# Nanobody variants against Photobacterium rosenbergii phosphoglycolate phosphatase

The target is phosphoglycolate phosphatase from Photobacterium rosenbergii.

Target sequence: MYLETAEIGYAENHLYAGIRESLDKLKQQGKYRMGVCTSKRADFACQILALFDLHEHFDFVDGGDVGIEKWQQLQVLKEKGVITEKSLMIGDRYVDLTAAHRNGLQSTGVLWGYGSRAELEQHSPRFLFSEPSEMTQI

Starting nanobody, numbered sequentially: QVQLAESGGGLVQPGGSLRLSCSASGGIFSSYNMGWYRQAPGKQRELVASIFAYGRDYQNYADSVKGRFTISRDNVEKRVYLEMNNLKPEDTAVYYCNAWRLARDYWGQGTQVTVSS

All structures and binding changes come from computational modelling of the interface, and none is measured.

## 1. Design p.Asp105Val

For the p.Asp105Val variant, predicted affinity falls sharply relative to the parent, the best design so far and here the starting nanobody. In the parent, Asp105 in the binder's CDR3 loop forms a salt bridge with target Lys80. Valine has no charge to offer the lysine, which may explain why no reliable complex emerges.

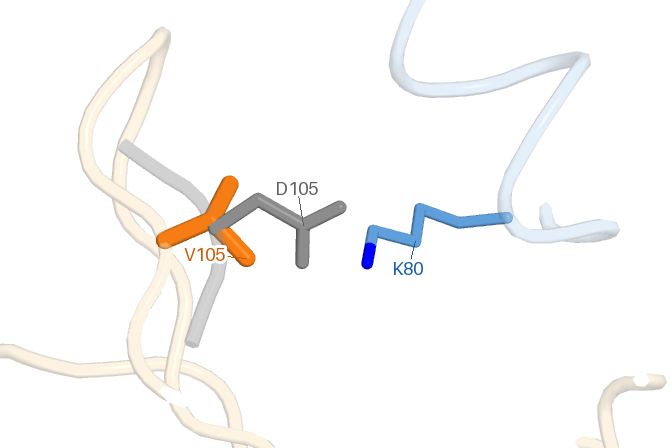
The p.Asp105Val edit beside target Lys80, with the old side chain gray, the new one orange and the target residue blue. These views use one predicted model apiece and draw its polar contacts as dashes; the text goes by what most predictions agree on, which may be fewer bonds.

## 2. Design p.Tyr54Arg

With p.Tyr54Arg on the binder, predicted binding is down against the parent. Tyr54 in CDR2 lies against target helix residues Ala42, Asp43 and Cys46 and shares a backbone hydrogen bond with target Val61. The variant's placement is uncertain, but a flexible, charged arginine probably covers this patch less well than a flat ring.

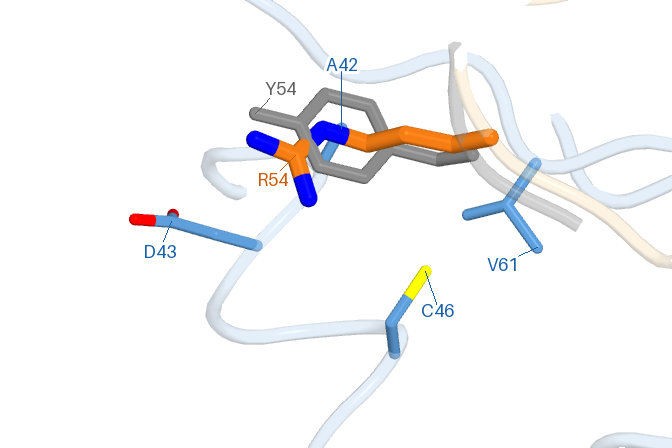
The p.Tyr54Arg edit with target Ala42, Asp43, Cys46 and Val61.

## 3. Design p.Tyr58Phe

The p.Tyr58Phe edit is predicted to be neutral for binding, and the parent stays. In CDR2, phenylalanine keeps the tyrosine's packing against target Arg33, Asp59 and Phe60 and adds Val82, but loses its hydrogen bonds to Arg33 and the Asp59 backbone. Binder Asn60 also loses its bond to Arg33, while binder Leu102 reaches target Gln73. Either the ring matters more than these bonds, or the new packing offsets them.

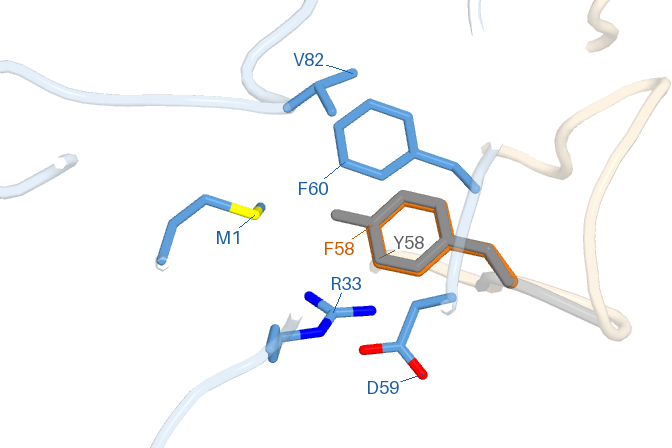
The p.Tyr58Phe edit with target Arg33, Asp59, Phe60 and Val82.

## 4. Design p.Trp100Tyr

Compared with the parent, p.Trp100Tyr is modelled as weaker. Trp100 in CDR3 rests on target helix residues Val76 and Lys80. The variant has no dependable pose, though the smaller ring plausibly buries less of this surface.

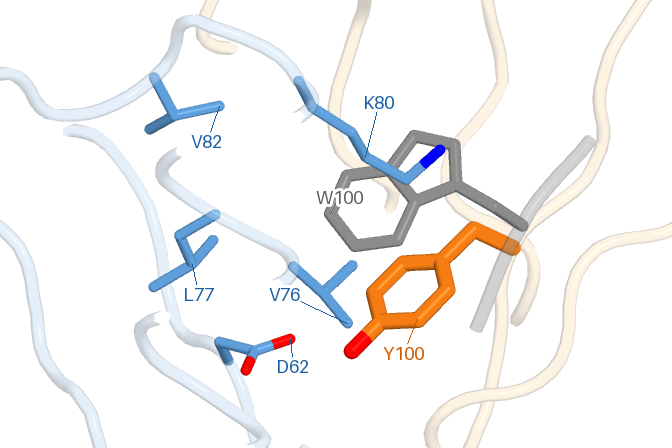
The p.Trp100Tyr edit near target Val76, Leu77, Lys80 and Val82.

## 5. Design p.Ala103Leu

The p.Ala103Leu variant looks like a better binder than the parent in the prediction and becomes the new parent. Ala103 in CDR3 makes no consistent target contact, whereas leucine reaches target Ile68. Binder Trp100 also gains target Leu77, and binder Leu102 gains target Gln73. The benefit likely comes from this broader packing.

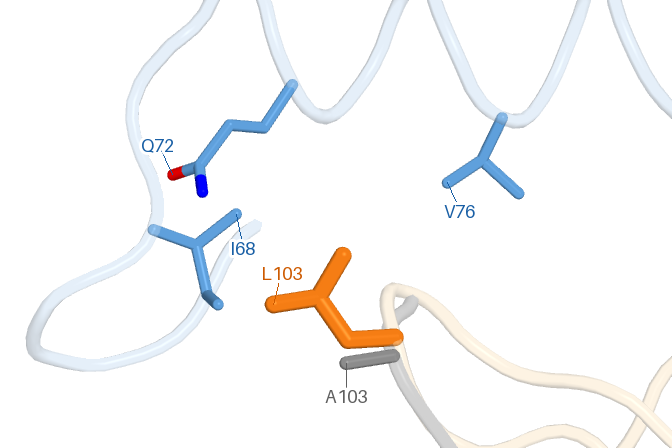
The p.Ala103Leu edit with target Ile68, Gln72 and Val76.

## 6. Design p.Arg101Asn

Against the parent, p.Arg101Asn loses heavily on computed affinity. In this parent, Arg101 in CDR3 forms a salt bridge with target loop residue Asp65. Asparagine is shorter and neutral, so the missing charge pair may be why the binder cannot be placed with confidence.

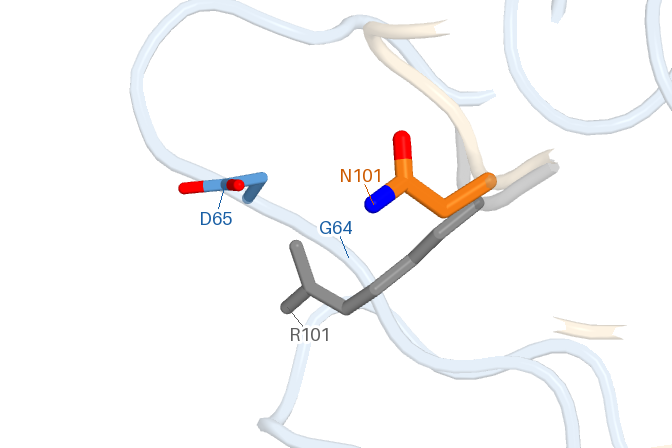
The p.Arg101Asn edit beside target Gly64 and Asp65.

## 7. Design p.Phe52Gly

For p.Phe52Gly, predicted affinity drops far below the parent's. Phe52 in CDR2 sits on a hydrophobic patch formed by target Phe60, Leu77 and Val82. Glycine presumably leaves that patch uncovered and may loosen the binder's backbone, and no convincing complex results.

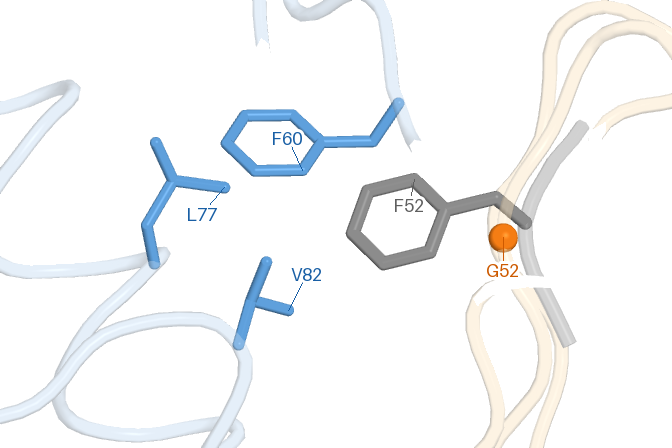
The p.Phe52Gly edit with target Phe60, Leu77 and Val82.

## 8. Design p.Asp105Tyr

With p.Asp105Tyr on the binder, modelled binding is far down against the parent. Tyrosine cannot reproduce the aspartate's salt bridge to target Lys80, and the binding mode is unresolved. Since valine and tyrosine differ greatly in shape yet fare alike, the lost negative charge is the likely cause.

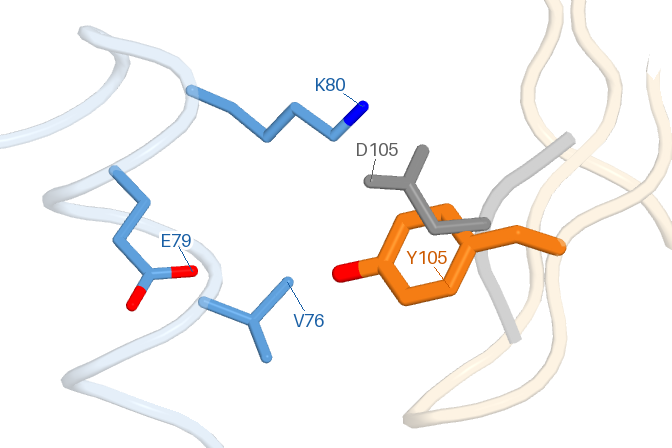
The p.Asp105Tyr edit near target Val76, Glu79 and Lys80.

## 9. Design p.Leu102Phe

Relative to the parent, p.Leu102Phe is expected to be highly detrimental to binding. Leu102 in CDR3 fits against target loop residues Gly64, Asp65 and Ile68 and helix residue Gln73. A rigid ring may be too bulky here, although there is no trustworthy structure to confirm a clash.

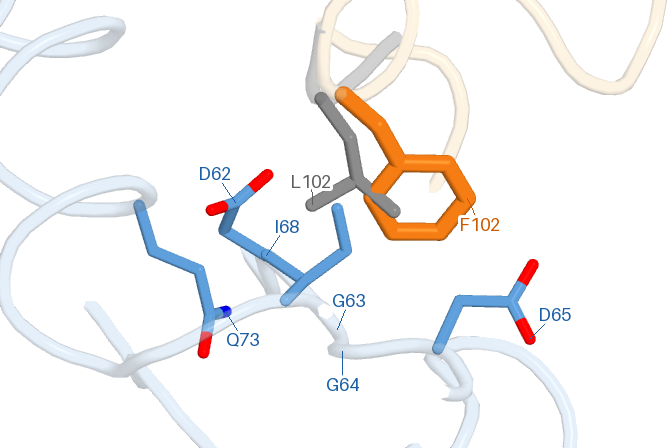
The p.Leu102Phe edit with target Gly64, Asp65, Ile68 and Gln73.

## 10. Design p.Leu102Ile

The p.Leu102Ile design is predicted to be weaker than the parent. Isoleucine keeps target Ile68 and Gln73 but trades Gly64 and Asp65 for Val76, suggesting that branching near the backbone shifts it from the loop toward the helix. Binder Lys66 also no longer sits near the like-charged target Arg33, but any relief appears insufficient to compensate.

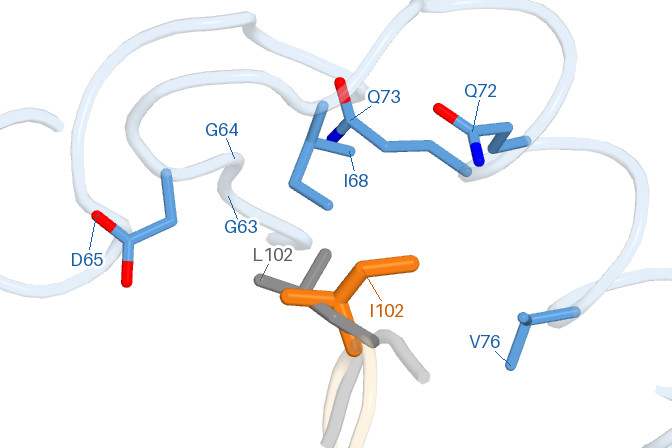
The p.Leu102Ile edit with target Gly64, Asp65, Ile68, Gln73 and Val76.

## 11. Design p.Trp100Asp

In the model, p.Trp100Asp looks like a much worse binder than the parent. Binder Trp100 covers target Val76, Leu77 and Lys80, while the variant finds no well-defined position. Aspartate could in principle pair with the lysine, but this result and the tyrosine result both suggest that a large nonpolar face matters more.

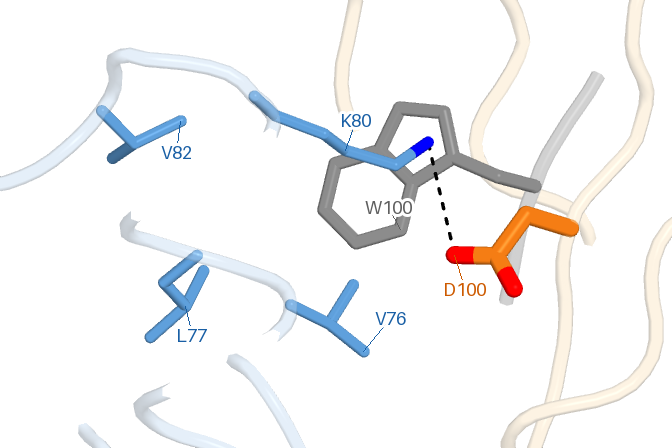
The p.Trp100Asp edit with target Val76, Leu77, Lys80 and Val82.

## 12. Design p.Asn98Arg

Against the parent, p.Asn98Arg loses by a wide margin on predicted affinity. Asn98, at the base of CDR3, forms a hydrogen bond with target Lys80. The variant's geometry is uncertain, but arginine would probably crowd the site and repel the lysine.

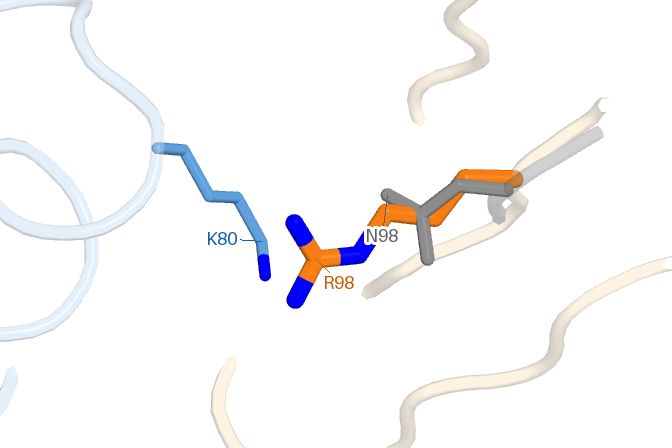
The p.Asn98Arg edit beside target Lys80.

## 13. Design p.Phe52Met

For p.Phe52Met, predicted affinity rises above the parent's, and the edit is carried forward with p.Ala103Leu. Methionine retains target Phe60 and Val82 but gives up Leu77. Binder Tyr58 gains a hydrogen bond to the target Val82 backbone, and binder Lys66 is no longer close to target Arg33. Meanwhile, binder Trp100 loses target Leu77, and binder Leu102 loses target Gln73. A flexible hydrophobic side chain may cover the patch, as glycine cannot, while letting its neighbors settle more favorably.

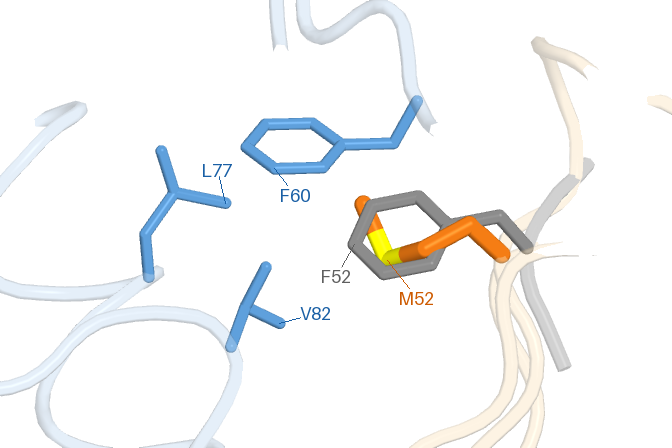
The p.Phe52Met edit with target Phe60, Leu77 and Val82.

## 14. Design p.Leu102Ile with Met52

With p.Leu102Ile on the Met52 parent, computed binding is about flat, and the edit is not kept. Isoleucine again leaves target Gly64 and Asp65 and lies against Ile68, Gln73 and Val76. Binder Tyr58 loses both its hydrogen bond and its packing with target Val82. The contacts do not explain why the edit costs less here than in design 10.

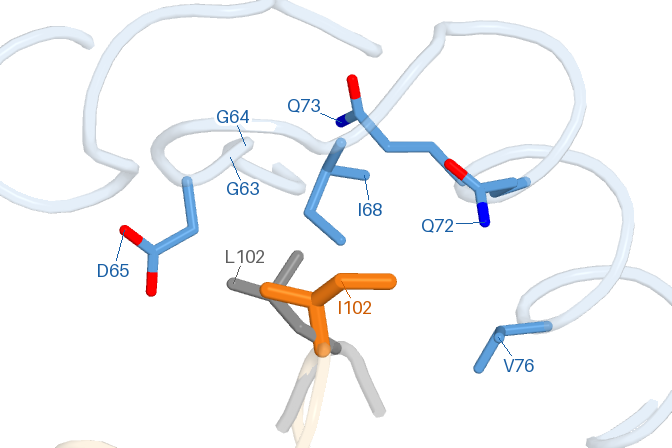
The p.Leu102Ile edit near target Gly64, Asp65, Ile68, Gln73 and Val76.

## 15. Design p.Leu102Asn

The p.Leu102Asn edit is predicted to benefit binding and joins the parent. Asparagine keeps the leucine's contacts with target Gly64 and Ile68 but releases Asp65, which now forms a salt bridge with binder Arg104, as it does in the starting design. A compact polar residue may suit this loop by staying near Gly64 while leaving room for the charge pair. Isoleucine also releases Asp65, but it loses Gly64 and gains no such bridge.

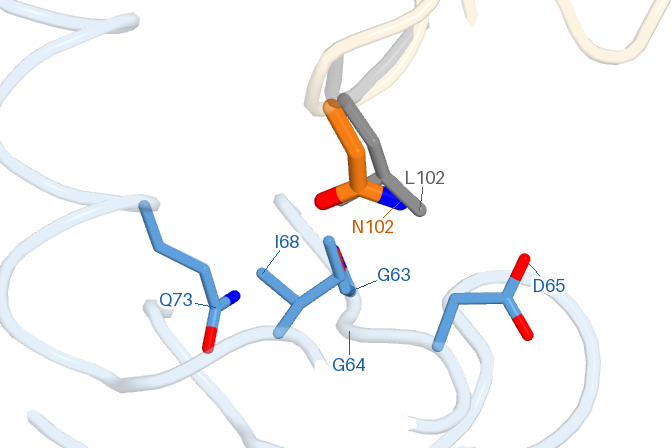
The p.Leu102Asn edit with target Gly64, Asp65, Ile68 and Gln73.

## 16. Design p.Arg56Ile

The p.Arg56Ile design is modelled as roughly equivalent to the parent, which is retained. Arg56 in CDR2 contacts target Glu56 and Asp59, hydrogen bonds to the backbone of each and forms a salt bridge with Asp59. Isoleucine still touches Glu56 and makes backbone hydrogen bonds with target Phe58 and Asp59. Backbone pairing therefore seems more important here than charge.

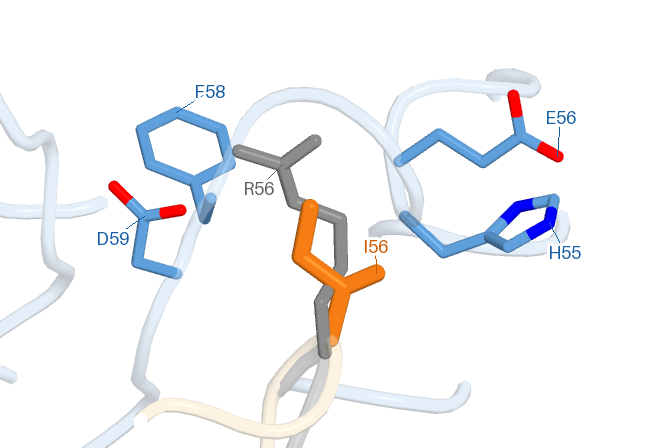
The p.Arg56Ile edit with target His55, Glu56, Phe58 and Asp59.

## Final design and target preferences

The best design combines p.Phe52Met, p.Leu102Asn and p.Ala103Leu. It is predicted to bind far better than the starting nanobody, through a confidently modelled interface.

Final sequence: QVQLAESGGGLVQPGGSLRLSCSASGGIFSSYNMGWYRQAPGKQRELVASIMAYGRDYQNYADSVKGRFTISRDNVEKRVYLEMNNLKPEDTAVYYCNAWRNLRDYWGQGTQVTVSS

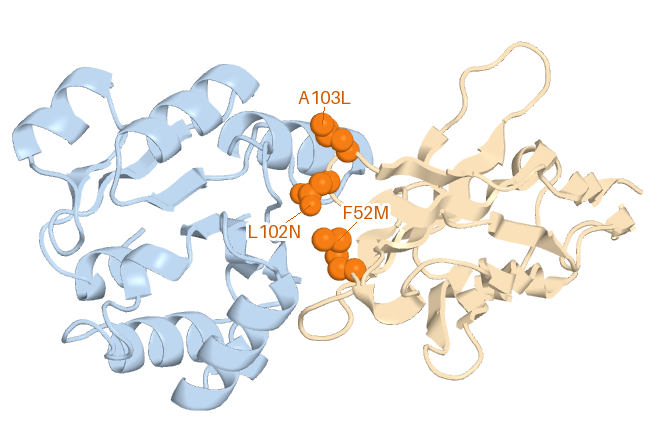
The final complex, with the target pale blue, the binder pale orange and the side chains that differ from the start as orange spheres.

In and around CDR2, the predictions favor a hydrophobic side chain at binder position 52, with methionine ahead of phenylalanine, over target Phe60 and Val82. They favor tyrosine at 54 against the target helix and accept tyrosine or phenylalanine at 58. Position 56 accepts arginine or isoleucine, both preserving backbone pairing, while framework Asn60 hydrogen bonds to target Arg33 and the Gly81 backbone.

In CDR3, they favor Asn98 and a negatively charged Asp105 around target Lys80, a broad Trp100 over target Val76 and Leu77, and Leu103 reaching target Ile68. Near target Gly64 and Asp65, they favor a compact, polar Asn102 and positive charge. Binder Arg104 supplies the final salt bridge there, although replacing binder Arg101 is very costly in an earlier parent.

The predictions argue against removing the charge at binder positions 101 and 105, shrinking Trp100, and placing glycine at 52, phenylalanine at 102, or arginine at 54 or 98. Isoleucine at 102 is neutral at best.